# Mutational analysis of a helical minibinder against a DUF4111 domain-containing protein

The target was a DUF4111 domain-containing protein, of which the sequence used may represent a single domain. The binder was a minibinder of 92 residues.

Target sequence: MVLFGQKVEWGVLGISRLYYTMYEMDIVSKYEAGKYVLEGVPPDFEKILKEALRIRKGESKSYYSSPFKRRKDTLSFMWYMIPQFND

Starting binder sequence: MTKEELIEDAAFDTFLALFAYLMILSDLGKINPKSVKRISKVLIFIYTKGLKEVDDPKIKENLEKQIEILKTDDPDELIKKMREYFDKKFNQ

The predicted pose of the binder on its target:
Amino acid sequence: MVLFGQKVEWGVLGISRLYYTMYEMDIVSKYEAGKYVLEGVPPDFEKILKEALRIRKGESKSYYSSPFKRRKDTLSFMWYMIPQFND
Amino acid sequence: MTKEELIEDAAFDTFLALFAYLMILSDLGKINPKSVKRISKVLIFIYTKGLKEVDDPKIKENLEKQIEILKTDDPDELIKKMREYFDKKFNQ
Repeated sequence: MVLFGQKVEWGVLGISRLYYTMYEMDIVSKYEAGKYVLEGVPPDFEKILKEALRIRKGESKSYYSSPFKRRKDTLSFMWYMIPQFND
Repeated sequence: MTKEELIEDAAFDTFLALFAYLMILSDLGKINPKSVKRISKVLIFIYTKGLKEVDDPKIKENLEKQIEILKTDDPDELIKKMREYFDKKFNQ
């Protein structure tokens, strides 16, 4: 199982979709869920959300110069979001 | 992609995200059964609502299976059933 592999898009937008479903009581695309979450996150997470949305749209210019930093930010975002469901 | 295929895809990915969430919390020893039950109830509600928009019997069957698994009260048993579900899907 590779649920937490190096895939930025799935790690960021998959969790965002779960969040959207929990709070809007509806099913939407990963892209729409990511846009929804982007409006409400602390500034610290705007860059990684924009990167995930960029990847989903197929745009070529990454917001990151370091793949290591991008992976770290992906994990940080996921760990930020997990407590939102575990109340 | 049709509307009902979008519903199936979104439901499947959300089910997978819940599985990942539970596996992380299980590894940390931090599962809160009340929180898991709350999440499951919300997903059952949303999936049941989505099911009303589905006519394809195969897609309907897939959603009904996910709903039935979500009714599991014990988090450890829920994780087990979700793992079995994905194992079957991967092997097909």

The target site combined helical residues (Trp10, Gly14, Ile15, Arg17, Leu18, Thr21, Met22, Lys30, Met78, Trp79, Ile82 and Phe85) with loop residues (Met25 to Ser29, Asn86 and Asp87). It therefore offered aromatic and aliphatic surface, two basic side chains and an acidic one. Complexes and binding outcomes alike were computed, by scoring interfaces that a model had generated; nothing was measured. Each mutant was compared with the reference, the best design so far. The starting binder was the first reference, and modelling gave it no reliable placement on the target.

## Ala17→Tyr and Ile46→Phe

The first mutant carried Ala17→Tyr in helix 1 and Ile46→Phe in helix 2 of the binder. Without a dependable pose, no contacts could be assigned to either original residue. Scoring of the double mutant against the target placed it below the reference in predicted binding, and the starting design was retained. The new aromatic residues had no dependable placement either, so the contacts offered no explanation.

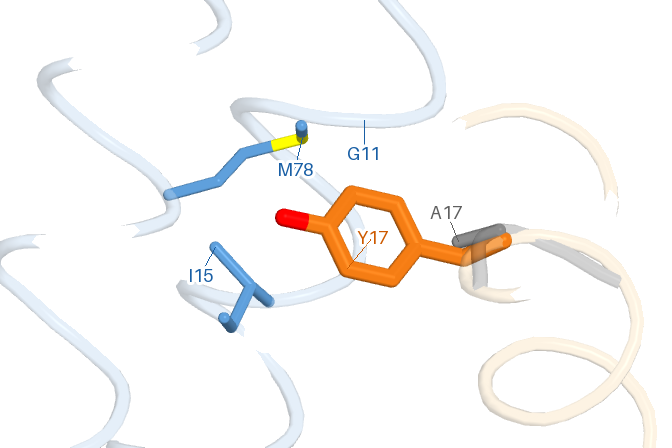
Close-up of Ala17→Tyr near target residues Gly11, Ile15 and Met78, with the old binder laid onto the new pose; the old side chain is gray, the new one orange and the target's residues blue. Throughout, dashed lines are the polar contacts of just the one model drawn; a bond that most other predictions lack is treated as absent in the text.

## Ala20→Leu and Phe45→Glu

This mutant combined Ala20→Leu in helix 1 with Phe45→Glu in helix 2. Neither original residue had an assignable contact. Predicted affinity for the double mutant went up sharply, and it became the new reference. A credible interface now appeared: binder Leu20 rested against Trp10 and Met78 of the target, and binder Glu45 lay against target Met25. Leucine probably supplied nonpolar surface that alanine lacked, but the two mutations were made together and the gain could not be divided between them.

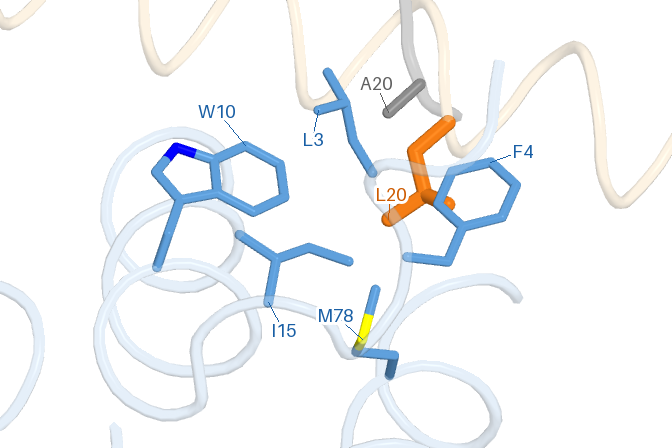
Close-up of Ala20→Leu, with target residues Leu3, Phe4, Trp10, Ile15 and Met78.

## Glu45→Arg

Glu45, in helix 2 of the binder, touched Met25 of the target. The mutation to arginine replaced its negative charge with a positive one on a longer side chain. Our model estimated that Glu45→Arg strongly diminished binding, so glutamate was kept. The mutant had no dependable pose. The position appeared sensitive to charge or size, although a lone contact with methionine did not explain why.

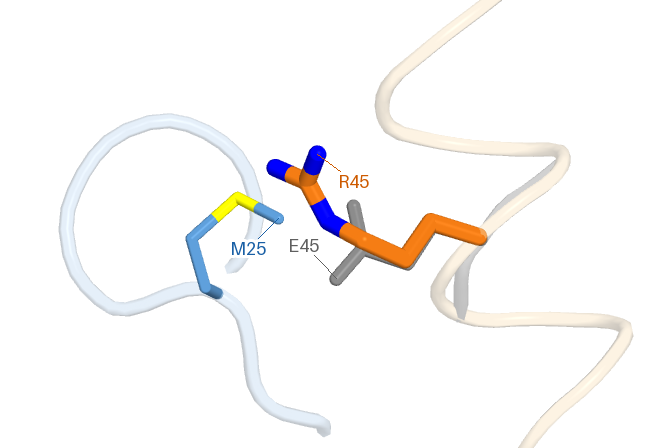
Close-up of Glu45→Arg beside target Met25, with the variant laid onto the earlier design's pose.

## Leu20→Tyr and Leu43→Tyr

Two binder leucines were changed to tyrosine together. Leu20, in helix 1, lay against target Trp10 and Met78, while Leu43, in helix 2, met target Leu18. Scoring of the double mutant placed it far below the reference in predicted binding, and both leucines stayed. Neither tyrosine could be placed reliably. The larger, partly polar side chains may have suited these nonpolar surroundings poorly, but the pairing left open which one did the damage.

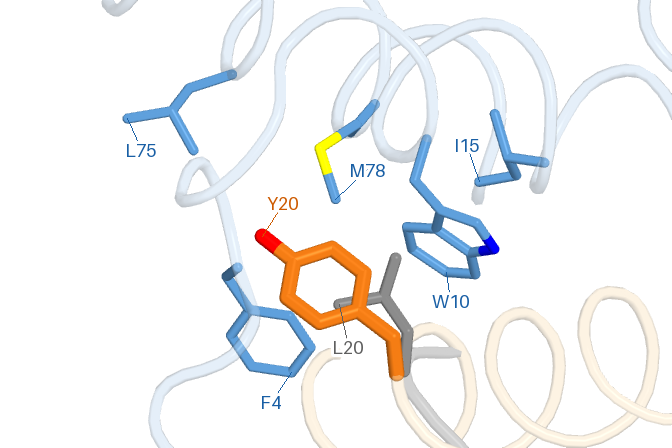
Close-up of Leu20→Tyr, with target residues Phe4, Trp10, Ile15, Leu75 and Met78 and the variant laid onto the earlier design's pose.

## Ile24→Asp

Ile24, in helix 1 of the binder, covered Trp79 and Ile82 of the target. The mutation to aspartate put a charged side chain in its place. Predicted affinity for the Ile24→Asp mutant went down steeply, and isoleucine was retained. No trustworthy contact remained at the position. The likely reason was the cost of setting a charge against a nonpolar surface.

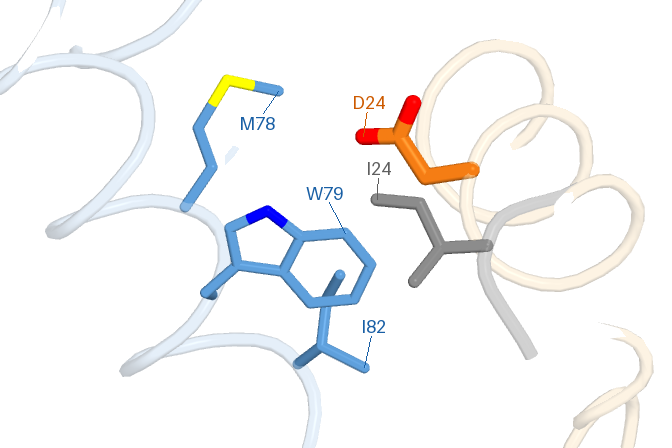
Close-up of Ile24→Asp, with target residues Met78, Trp79 and Ile82.

## Asp13→Glu

Asp13, in helix 1 of the binder, made a hydrogen bond to target Trp10, lay against target Arg17, and formed salt bridges with target Arg17 and Lys30. Glutamate preserved the negative charge but was longer by one methylene group. Our model estimated that Asp13→Glu greatly diminished binding, and the reference was unchanged. None of the original contacts could be assigned with confidence in the mutant. Since the charge was the same, side-chain length probably mattered here.

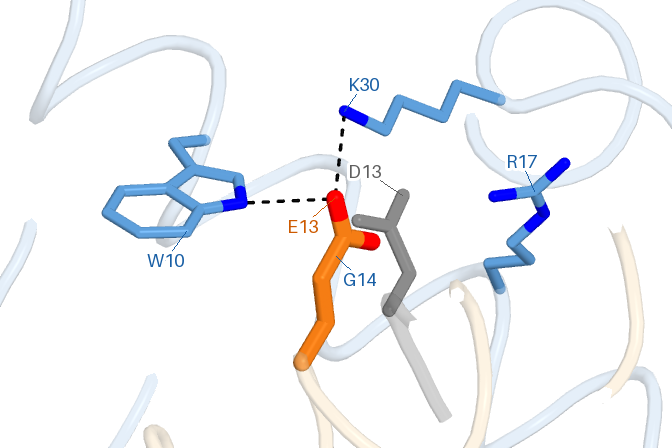
Close-up of Asp13→Glu, with target residues Trp10, Gly14, Arg17 and Lys30.

## Leu28→Phe

Leu28, near the end of helix 1 of the binder, rested on target Trp79. Phenylalanine offered a bulkier, aromatic alternative. Scoring of Leu28→Phe placed it far below the reference in predicted binding, and leucine remained. Phe28 still met Trp79, so the local contact did not account for the result. Elsewhere, binder Asp9 lost its salt bridge with target Lys30 and binder Ala10 left target Arg17, while binder Thr14 gained contact with Arg17, Ser35 a hydrogen bond to Asn86, and Ile46 contact with Ile27. The added bulk may have shifted the interface unfavorably.

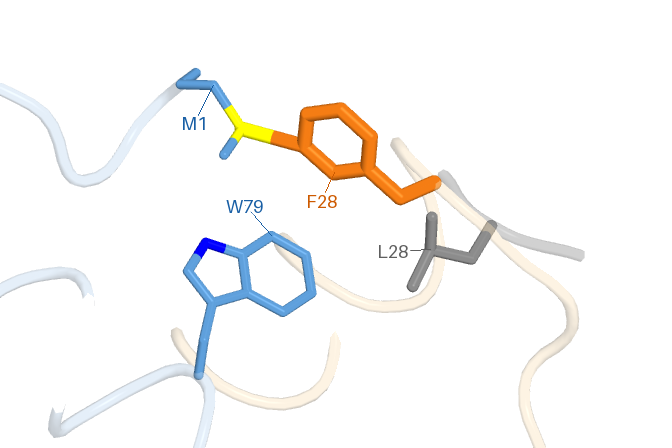
Close-up of Leu28→Phe, with target residues Met1 and Trp79.

## Ile46→Val

Ile46, in helix 2 of the binder, touched target Met25. Valine kept the side chain nonpolar and branched but made it smaller. Predicted affinity for the Ile46→Val mutant went up, and valine was carried into the new reference. Val46 met Thr21, Met25 and Asp26 of the target. Binder Leu6 also gained contact with target Ser29 and binder Thr14 with target Arg17, whereas binder Ala10 lost contact with Arg17. The smaller side chain may have allowed a better fit between the partners.

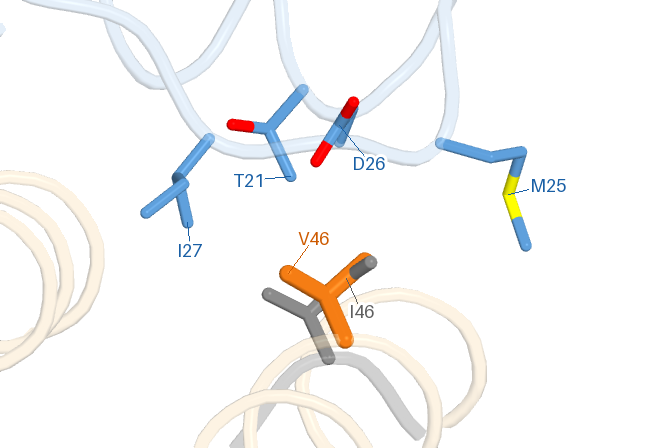
Close-up of Ile46→Val, with target residues Thr21, Met25, Asp26 and Ile27.

## Leu25→Met

Leu25, in helix 1 of the binder, lay against target Ile82. Methionine retained the nonpolar character in a longer, unbranched side chain. Our model estimated that Leu25→Met boosted binding, and the mutation was carried forward. Met25 of the binder, however, made only marginal contact with target Ile82 and Asn86. The contacts therefore did not explain the improvement.

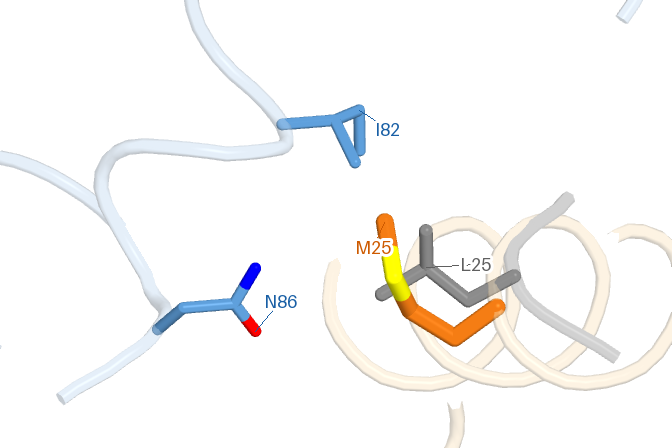
Close-up of Leu25→Met, with target residues Ile82 and Asn86.

## Asp13→Tyr and Val42→Gly

Asp13 was mutated to tyrosine, putting at stake its hydrogen bond to target Trp10 and its salt bridges with target Arg17 and Lys30. In the same mutant, Val42 in helix 2, which touched target Thr21, Met22 and Met25, was cut back to glycine. Scoring of the double mutant placed it far below the reference in predicted binding, and neither mutation was kept. Neither new residue had a dependable placement. One change removed a charge and the other a nonpolar side chain; either could have contributed.

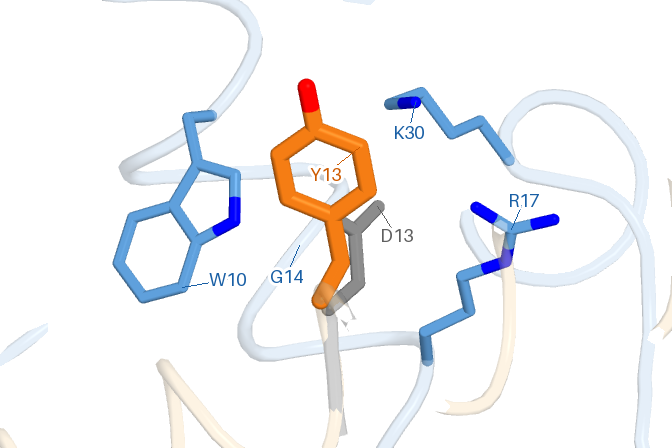
Close-up of Asp13→Tyr, with target residues Trp10, Gly14, Arg17 and Lys30 and the variant laid onto the earlier design's pose.

## Ala10→Tyr and Thr14→Phe

Both mutations enlarged side chains in helix 1 of the binder. Ala10 touched target Ile27, and Thr14 touched target Arg17 and Leu18. Predicted affinity for the double mutant went down sharply, and the reference stood. Tyr10 kept contact with Ile27, while Phe14 reached Arg17, Leu18, Thr21 and Ile27. Yet binder Leu6 lost Ile27 and Ser29, and binder Ile7 lost Ile27. The added bulk had perhaps displaced neighboring contacts, although new ones formed from binder Met25 to target Pro83, from the backbone of binder Lys30 to target Asn86, and from binder Val46 to target Ile27.

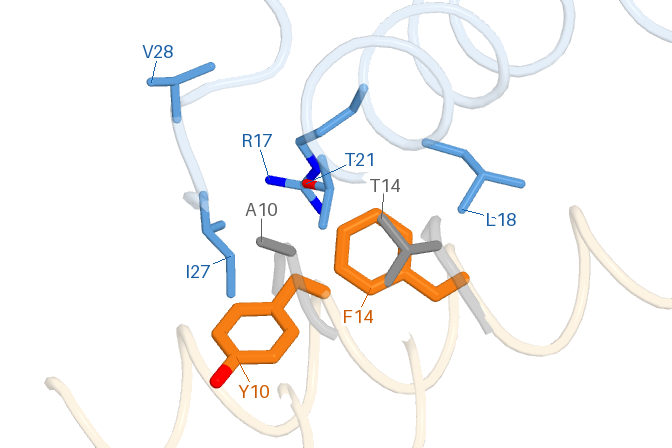
Close-up of Ala10→Tyr and Thr14→Phe, with target residues Arg17, Leu18, Thr21, Ile27 and Val28.

## Val46→Ile

This mutation restored the starting residue at position 46 in the current reference, where Val46 met target Thr21, Met25 and Asp26. Our model estimated that Val46→Ile diminished binding, and valine was retained. Ile46 touched only Met25. Binder Leu6 lost target Ser29, Val42 lost Thr21 and Glu45 lost Met25, while binder Leu20 gained Ile15. The slightly larger side chain probably fitted less well, in keeping with the earlier comparison at this position.

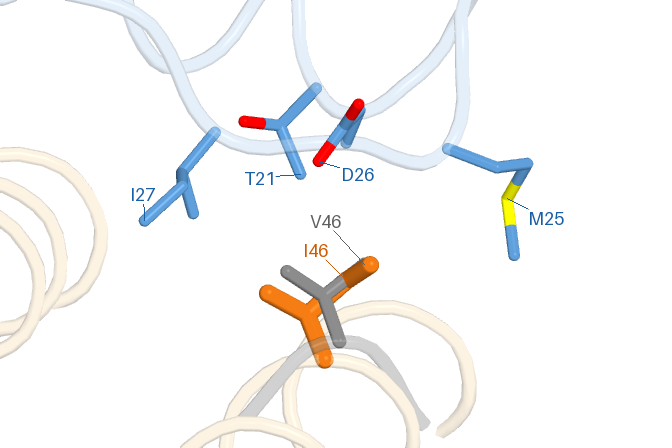
Close-up of Val46→Ile, with target residues Thr21, Met25, Asp26 and Ile27.

## Val42→Trp

Val42, in helix 2 of the binder, lay among Thr21, Met22 and Met25 of the target. Tryptophan was also largely nonpolar, but much larger. Scoring of Val42→Trp placed it far below the reference in predicted binding, so valine stayed. Trp42 had no reliable pose. Its size was the likeliest difficulty, given that nonpolar character was broadly preserved.

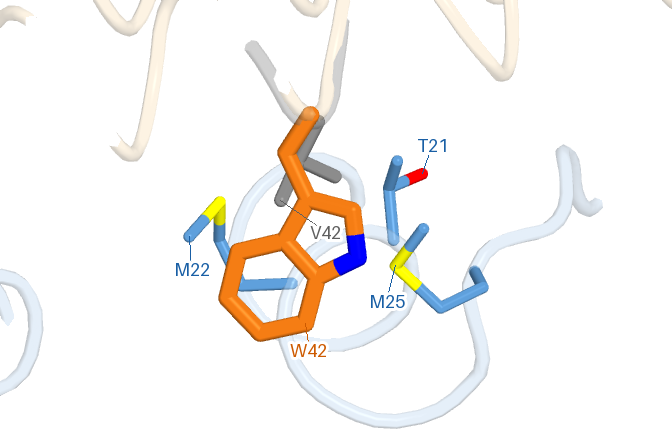
Close-up of Val42→Trp, with target residues Thr21, Met22 and Met25 and the variant laid onto the earlier design's pose.

## Asp9→Ser and Ile24→Val

Both mutations lay in helix 1 of the binder. Asp9 formed salt bridges with target Arg17 and Lys30, and Ile24 covered target Trp79 and Ile82. Predicted affinity for the double mutant stayed about the same, and the reference was not replaced. Ser9 made hydrogen bonds to Arg17 through both its backbone and its side chain, while Val24 kept both of isoleucine's contacts. The new polar contacts may have offset the lost salt bridges, though compensation between the two mutations could not be excluded.

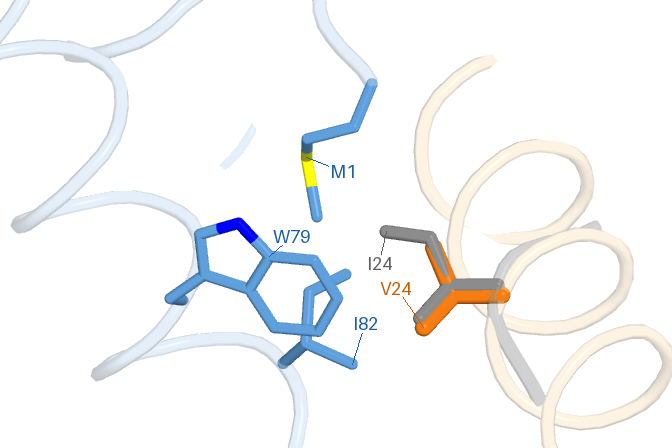
Close-up of Ile24→Val, with target residues Met1, Trp79 and Ile82.

## Ala10→Tyr

Here the mutation at position 10 was examined alone. Ala10 of the binder touched target Ile27. Our model estimated that Ala10→Tyr diminished binding, and alanine was kept. Tyr10 met Arg17 and Ile27 and formed a hydrogen bond to Thr21 of the target. Binder Asp13 gained contact with Trp10, Met25 with Pro83 and Val46 with Ile27, but Leu6 lost both Ile27 and Ser29. The bulk of tyrosine may have cost more in fit than its own contacts returned.

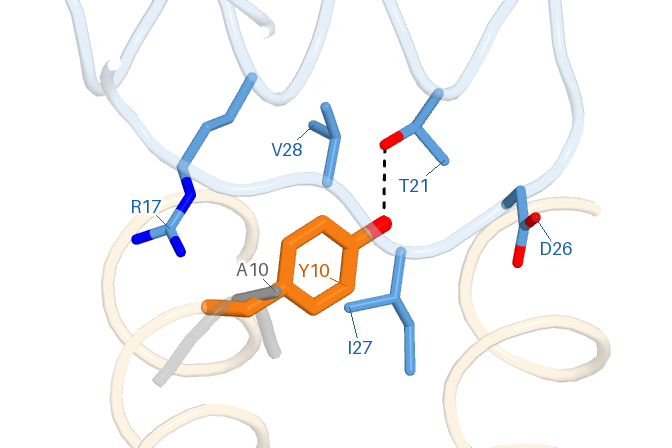
Close-up of Ala10→Tyr, with target residues Arg17, Thr21, Asp26, Ile27 and Val28.

## Asp13→Tyr

This mutant separated Asp13→Tyr from the earlier change at Val42. Asp13 still held its hydrogen bond to target Trp10 and its salt bridges with target Arg17 and Lys30. Scoring of Asp13→Tyr placed it far below the reference in predicted binding, and aspartate was retained. Tyr13 had no dependable contacts. Loss of the negative charge opposite two basic residues was a probable cause, and this mutation alone was enough to produce a large predicted loss.

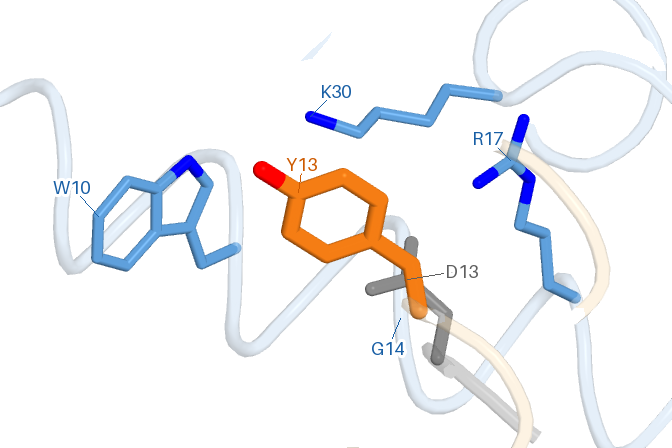
Close-up of Asp13→Tyr, with target residues Trp10, Gly14, Arg17 and Lys30.

## Leu28→Ile

Leu28 of the binder rested on target Trp79. Isoleucine was similar in size and polarity but branched closer to the backbone. Predicted affinity for the Leu28→Ile mutant stayed about the same, and leucine was kept. Ile28 made no lasting contact with the target, so contact with Trp79 through this residue did not appear essential to the prediction.

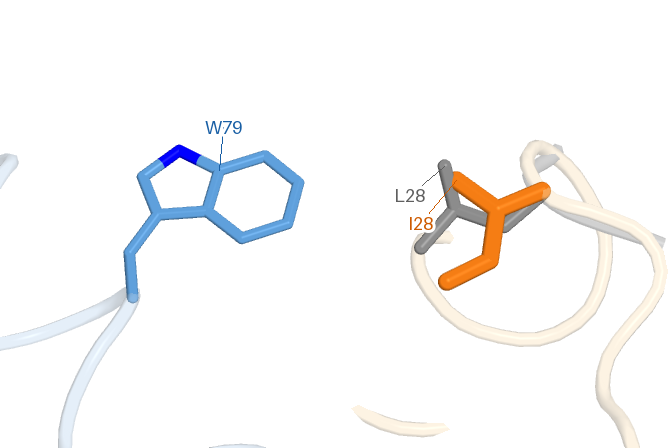
Close-up of Leu28→Ile beside target Trp79.

## The final design

The best design overall was the reference established by Leu25→Met. It differed from the starting binder by Ala20→Leu, Leu25→Met, Phe45→Glu and Ile46→Val, and its predicted binding was far better.

Final binder sequence: MTKEELIEDAAFDTFLALFLYLMIMSDLGKINPKSVKRISKVLIEVYTKGLKEVDDPKIKENLEKQIEILKTDDPDELIKKMREYFDKKFNQ

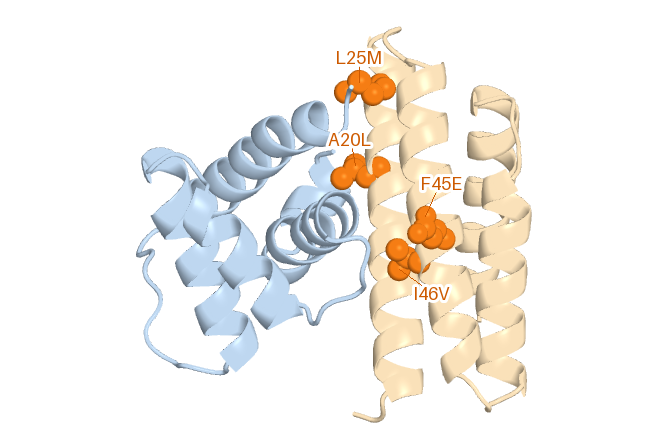
The whole final complex, with the target in pale blue, the binder in pale orange and the side chains that differ from the start shown as orange spheres.

## What this target wants from a binder

The predictions favored a compact, nonpolar helical surface with a precisely placed acid. Asp13 was the clearest requirement: it faced target Trp10, Arg17 and Lys30, and neither glutamate nor tyrosine substituted for it. Position 9 was more tolerant, since serine was accepted, albeit alongside Ile24→Val.

Along helix 1, the predictions favored leucine at position 20, facing target Trp10, though its benefit was never isolated. Position 24 called for an aliphatic residue against Trp79 and Ile82; isoleucine and valine appeared suitable, and aspartate did not. Position 28 accepted leucine or isoleucine but not phenylalanine. Methionine was preferred to leucine at position 25 for reasons the contacts left unclear. Small residues suited the stretch facing Arg17, Leu18 and Ile27: tyrosine at position 10 was unfavorable alone, and adding phenylalanine at position 14 coincided with a larger loss.

On helix 2, valine was favored at positions 42 and 46, near Thr21 and Met25. Tryptophan at 42 and isoleucine at 46 were both predicted to weaken binding. Glutamate was preferred to arginine at 45, and leucine at 43 met Leu18, although its replacement was tested only in company. Arg38 formed a salt bridge with target Asp87, and Tyr21 a hydrogen bond with target Asn86; these contacts looked worth preserving but were never tested by mutation.

Overall, the predictions advised against charge on the nonpolar surface, against bulky aromatic residues where small side chains already fitted, and against assuming that more contacts meant stronger binding.